Biochemist: The target is a GntR-family DNA-binding transcriptional regulator from Eubacteriales, and the binder is a nanobody, numbered sequentially along its chain.

Target: MTKKSLKSQAYNNIKEKIISCEYSPGMLLNEEILCETFNVSRTPIRDALSRLEQEGLITIRPKKGIIVSSLSISEVNNLFELRLLLEPYSIQNYGYTLDENVLMDYYQKFLRMDLTRDSKNFFVIDDNFHDFLNNAVPNHYIQENFKIINNQNQRIRIITGQRAVQRLEDTRSEHLAIVKACVKKDWKAAAEAMYEHLLQSKNATFEMLLSRDDLLLNT

Starting nanobody: QVQLVESGGGLVQPGGSLRLSCAASGFDPERYTTDFMGWFRQAPGQGLEAVAAIFGNSDFTYYADSVKGRFTISRDNSKNTLYLQMNSLRAEDTAVYYCAAGLSDREDRYSPERYWGQGTLVTVSS

The two are predicted to dock like this:
Amino acid sequence: MTKKSLKSQAYNNIKEKIISCEYSPGMLLNEEILCETFNVSRTPIRDALSRLEQEGLITIRPKKGIIVSSLSISEVNNLFELRLLLEPYSIQNYGYTLDENVLMDYYQKFLRMDLTRDSKNFFVIDDNFHDFLNNAVPNHYIQENFKIINNQNQRIRIITGQRAVQRLEDTRSEHLAIVKACVKKDWKAAAEAMYEHLLQSKNATFEMLLSRDDLLLNT
Amino acid sequence: QVQLVESGGGLVQPGGSLRLSCAASGFDPERYTTDFMGWFRQAPGQGLEAVAAIFGNSDFTYYADSVKGRFTISRDNSKNTLYLQMNSLRAEDTAVYYCAAGLSDREDRYSPERYWGQGTLVTVSS
């Protein structure tokens, strides 16, 4: 096994635990424990932690150590502000490069999806659809910000749990509106549909974050 | 230390109005920043429901679907007071209403803690 392979394994293993929230937001990580957990030396662990910090998944504090980045209300609001700036722009300016066959495949997937049986599969298709749209953008600075958005959205989904069936139905309708506009090559309408989807997603996300039971009053 | 004190609850007929206030005190503005301030409610035997919130890093306001168009949240930063104007009240709005704030230590803005008031009872009854 090469040093490059060991770095990639350490990074991927730690990242998976952060994104799955096994390493919860705000959790303190210990370098020696990570070395023991993943059976690797300090060098690949330090390299992995440096990458994770660059990606915004951990924060190193002089007085507090290595902390998994939190998901405060303000941080989630900041994330949605970035999404509202970048994702509609990407469709409006680069949507013309999207593969029409892939667009039609997504249209059929959303139309035929059984939301009562396949809520987990819905989120996989949702992630892939957003990645497909966003990958049309050639600007590498925008792509770096899409990586940040994707990582945090996965954590937000875990933290907020499953959405109600009515919200999943609304999300399907929002996605169909986006795809229909893209198929018609009406990129302004597609960008507007994405903007509206993101506003509705933002409201639903905050409803769930504000209603979390871990902050209930003493019983 | 941090104290949130609600007022303005009471008995009102359906279709009536009430204005809740929440006075925030006991925190050093040099030490804390606000992540959000909001109103929550709990009917007897029910879970806690988020009603409305104002976020500290923007003018964005959140409203539960059940209160949109009827309730208005606002904040007076000079008095450090949060308000909830409740119009067109319904029997299902009967609950204890709690003020809450998410506050962060300025040295640790990534780990806000939630602070709660004692609650004020709103009863909507004929």

Where is the site?

Structural biologist: It centres on the target's helical residues Ile73, Ser74, Asn77, Phe206 and Leu210, with neighbouring strands and loops. All structures and binding outcomes here are computed, not measured.

Biochemist: What does phenylalanine in place of Arg114, in CDR3, do?

Structural biologist: It is expected to reduce affinity sharply. Arg114 hydrogen-bonds to the backbone of target Leu209 and Leu210, which a phenyl ring cannot do. That loss is a plausible cause, though the variant cannot be placed reliably on the target.

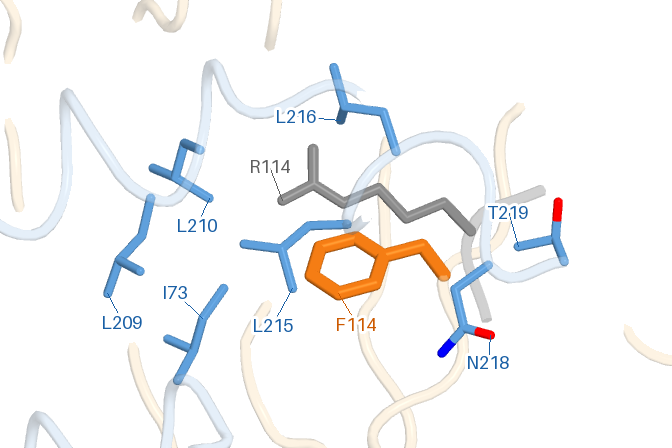
Phenylalanine (orange) in place of Arg114 (gray), with target residues including Leu209 and Leu210 in blue. Here and below, any dashes link polar atoms that lie close in one sampled model; the description keeps to bonds found in a majority of the models.

Biochemist: And tyrosine in place of Phe36, in CDR1?

Structural biologist: That gives a poorer predicted binder. Either ring rests against target Ile73 and Leu210, so the added hydroxyl may be unwelcome among these nonpolar side chains. A salt bridge appears between binder Arg109 and target Glu75, but the starting design remains the parent.

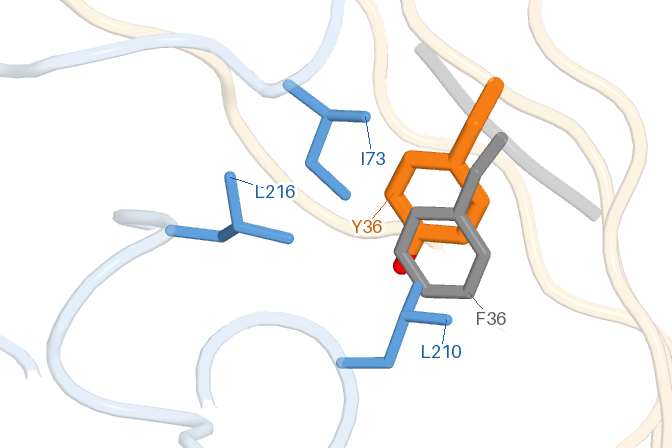
Tyrosine in place of Phe36, with target Ile73 and Leu210.

Biochemist: What about isoleucine in place of Phe55, in CDR2?

Structural biologist: This substitution is expected to enhance affinity, and the variant becomes the parent. Both side chains contact target Ile73, Asn77 and Phe206, while binder Asp35 and Asn57 lose some hydrogen bonding. The contacts don't explain the gain; perhaps the smaller, branched shape fits more comfortably.

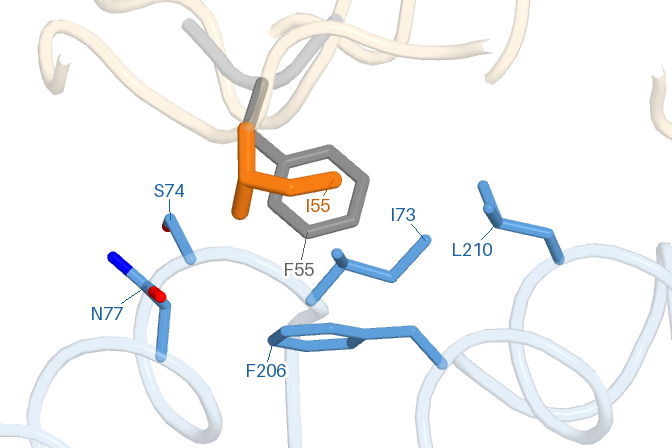
Isoleucine in place of Phe55, with target Ile73, Asn77 and Phe206.

Biochemist: Suppose CDR3 takes isoleucine in place of Ser104 and glycine in place of Arg109.

Structural biologist: The result is a better predicted binder, and both are carried forward. Ser104 has no stable contact, whereas isoleucine grazes target Ser72 and Ser74. Glycine gives up arginine's salt bridge to target Glu75 and lightly brushes Arg61 and Ile67. Binder Arg114 also settles against target Leu210. Neither substitution can be credited alone.

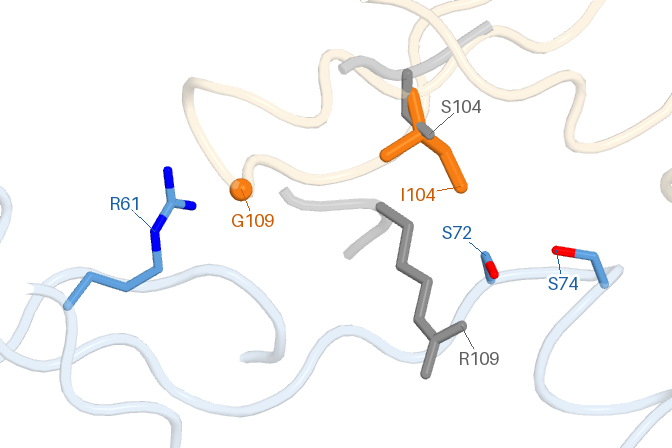
Isoleucine in place of Ser104 and glycine in place of Arg109, the old binder overlaid on the new pose, with target Arg61, Ser72 and Ser74.

Biochemist: How about arginine in place of Tyr62, in CDR2, with glycine in place of Ile104?

Structural biologist: Together they are expected to reduce affinity greatly. In the parent, Tyr62 lies across target Asn203, Phe206, Glu207 and Leu210, while binder Ile104 makes only glancing contact. Losing the ring seems the likelier cause, but the variant has no dependable modelled position.

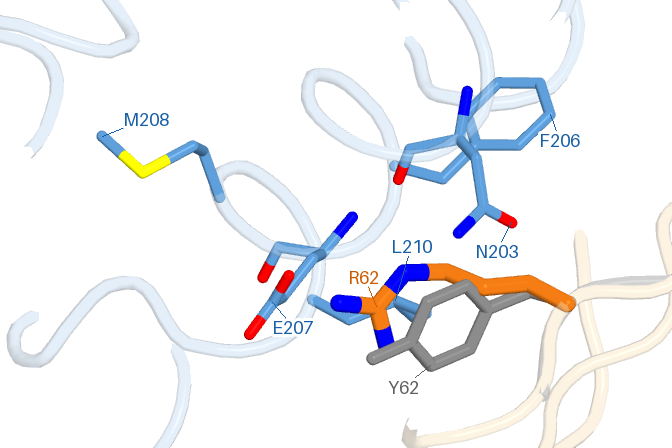
Arginine in place of Tyr62, overlaid on the parent's pose, with target Asn203, Phe206, Glu207 and Leu210.

Biochemist: What follows from threonine in place of Phe60, also in CDR2?

Structural biologist: A better predicted binder, which becomes the parent. The phenylalanine only skims target Asn77 and Lys202. Threonine hydrogen-bonds to target Asn77 and sits against both it and Phe206. Its hydroxyl and methyl groups seem well matched to a spot where an amide adjoins an aromatic ring.

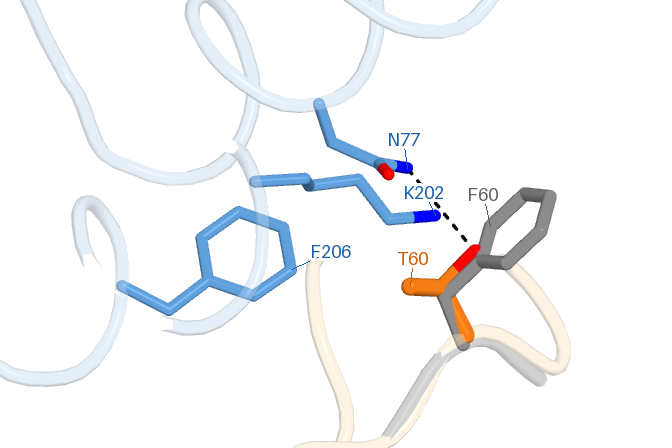
Threonine in place of Phe60, with target Asn77, Lys202 and Phe206.

Biochemist: And a trial with alanine in place of Gly102 and tyrosine in place of Gly109, both in CDR3?

Structural biologist: Predicted affinity is essentially unchanged, so the parent stays. Position 102 has no lasting contact either way, and tyrosine trades glycine's faint contacts for a brush with target Gly26. Elsewhere, the binder gains a hydrogen bond to target Pro25 but loses one to Arg61, along with some packing on Leu216.

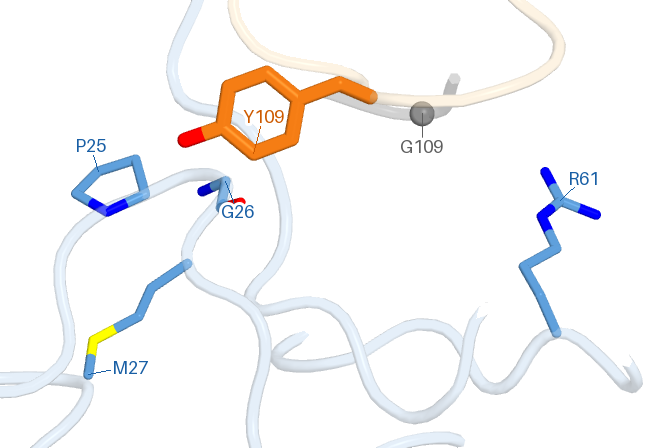
Tyrosine in place of Gly109, with target Pro25, Gly26 and Arg61.

Biochemist: What happens with leucine in place of Asp35, in CDR1?

Structural biologist: The variant is a much poorer predicted binder. Aspartate hydrogen-bonds to target Ser72 and Ser74 and to the backbone of Ile73 and Ser74, apparently capping the start of a helix. Leucine is similar in size but cannot make those bonds. It touches only target Ser72, and the nanobody shifts.

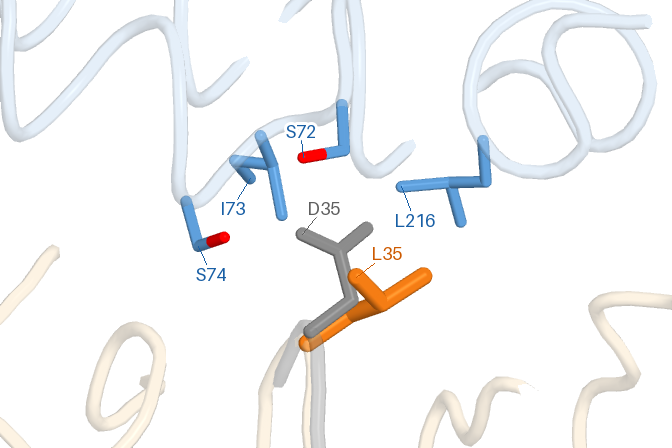
Leucine in place of Asp35, with target Ser72, Ile73 and Ser74.

Biochemist: Take phenylalanine in place of both Ile55 and Thr60. What then?

Structural biologist: That pair is expected to reduce affinity substantially. Position 55 loses contact with target Ser74, and position 60 exchanges its hold on target Asn77 for contact with Lys202. Binder Tyr62 also comes off target Phe206. The two rings may crowd this patch, despite hydrogen bonds regained by binder Asp35 and Asn57.

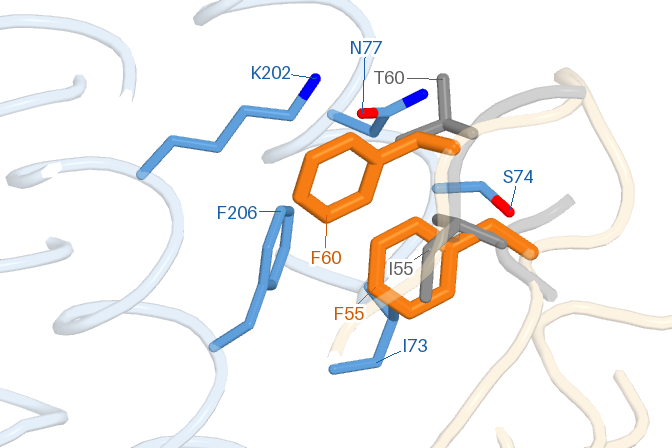
Phenylalanine in place of Ile55 and Thr60, with target Ser74, Asn77, Lys202 and Phe206.

Biochemist: How does tryptophan in place of Ala53, in CDR2, fare?

Structural biologist: It makes a far poorer predicted binder. Alanine touches target Leu210, and tryptophan reaches Phe206 and Glu207 as well. However, binder Thr60 parts from target Asn77, and binder Leu48 from target Leu216. The bulk probably gains its contacts by disturbing the surrounding fit.

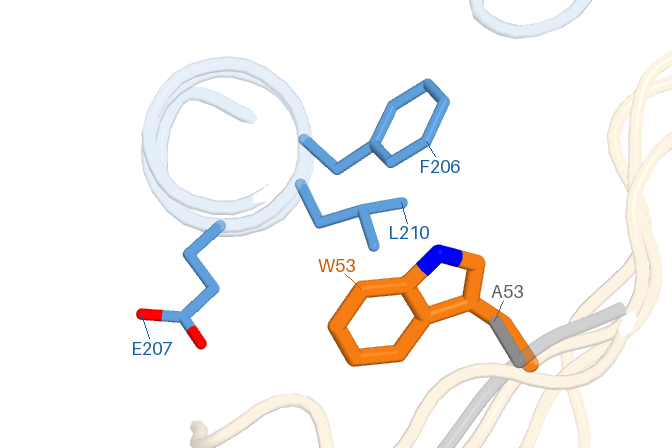
Tryptophan in place of Ala53, with target Phe206, Glu207 and Leu210.

Biochemist: And tyrosine in place of Ala53, with glutamine in place of Tyr62?

Structural biologist: These are expected to reduce affinity by a wide margin. Tyrosine at 53 adds contact with target Phe206, but glutamine retains only that residue from the old ring's broad footprint. Binder Thr60 loses target Asn77 and Phe206. Crowding at 53 would fit again, although this trial cannot separate the substitutions.

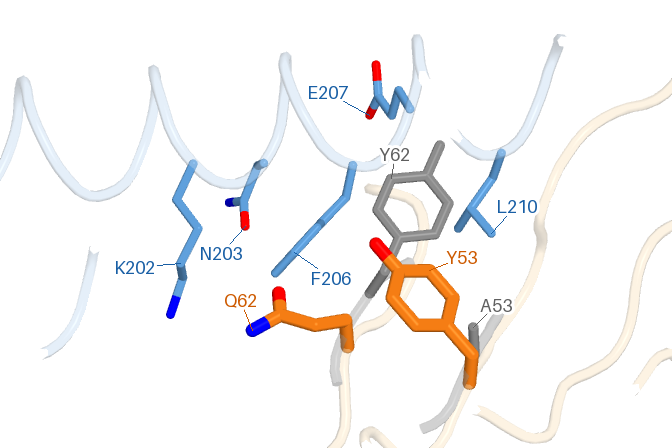
Tyrosine in place of Ala53 and glutamine in place of Tyr62, with target Asn203, Phe206, Glu207 and Leu210.

Biochemist: What does arginine in place of Tyr62 do alone?

Structural biologist: It yields a much poorer predicted binder. Arginine keeps tyrosine's target partners, even forming a salt bridge with Glu207 and a hydrogen bond to the Asn203 backbone. Yet binder Thr60 loses its bond to target Asn77 and its contact with Phe206. The flat ring may support neighbouring interactions in a way that a flexible, charged chain cannot.

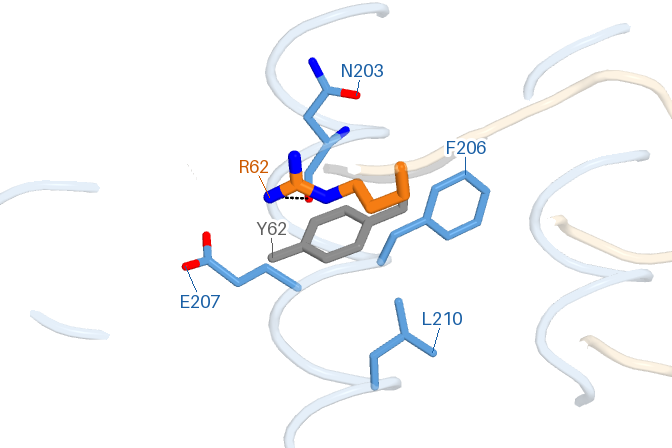
Arginine in place of Tyr62, with target Asn203, Phe206, Glu207 and Leu210.

Biochemist: And phenylalanine in place of Ile55 by itself?

Structural biologist: It is expected to reduce affinity, though less than when position 60 changes too. The ring lacks isoleucine's contact with target Ser74, binder Thr60 leaves target Phe206, and CDR3 loses links to target Arg61 and Lys64. Isoleucine is thus favored with either residue tried at 60, possibly because it takes less room.

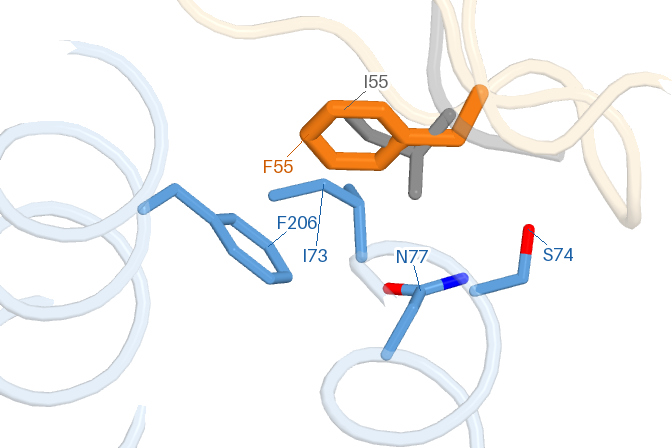
Phenylalanine in place of Ile55, with target Ile73, Ser74, Asn77 and Phe206.

Biochemist: What about glutamate in place of Asp35, with arginine in place of Gly109?

Structural biologist: That variant is a poorer predicted binder than the parent. Glutamate keeps the bond to the backbone of target Ile73 but loses those to Ser72 and Ser74, perhaps because it is too long. Arginine brings its positive charge close to target Arg61, which glycine merely grazes. Either substitution could contribute.

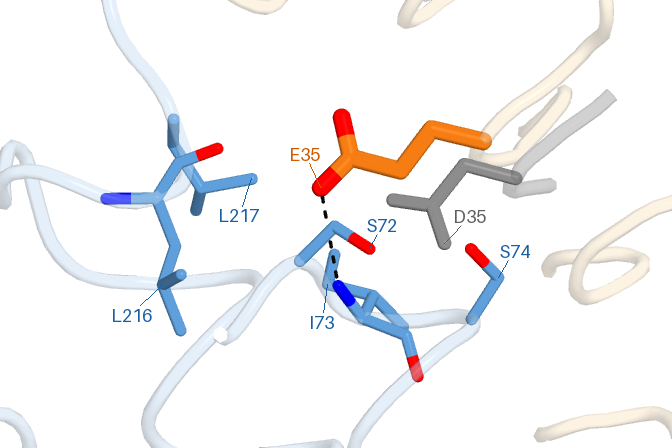
Glutamate in place of Asp35, with target Ser72, Ile73 and Ser74.

Biochemist: Which design ranks highest overall?

Structural biologist: The one carrying Ile55, Thr60, Ile104 and Gly109. It is a far better predicted binder than the start, with moderate confidence in its modelled interface.

Its sequence: QVQLVESGGGLVQPGGSLRLSCAASGFDPERYTTDFMGWFRQAPGQGLEAVAAIIGNSDTTYYADSVKGRFTISRDNSKNTLYLQMNSLRAEDTAVYYCAAGLIDREDGYSPERYWGQGTLVTVSS

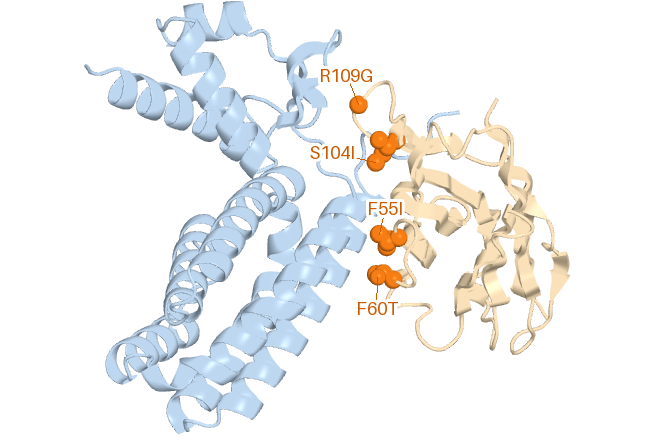
The whole final complex, with the target pale blue, the binder pale orange and side chains that differ from the start as orange spheres.

Biochemist: So what does this target want from a binder?

Structural biologist: The predictions favor nonpolar packing held between polar anchors. Binder Phe36, Ile55 and Tyr62 cover target Ile73, Phe206 and Leu210, with a plain ring preferred at 36, a compact branched chain at 55 and an aromatic face at 62. Binder Ala53 is best left small.

The favored anchors are a short carboxylate at 35 for target Ser72 through Ser74, a small hydroxyl-bearing residue at 60 for target Asn77, and arginine at 114 for the backbone of target Leu209 and Leu210. Binder Ile104 and Gly109 are supported only as a pair.

The predictions argue against bulk at 53, phenylalanine at 55 or 60, arginine at 62, and nonpolar replacements at 35 or 114. Extra contacts at one position can come at the expense of the fit around it.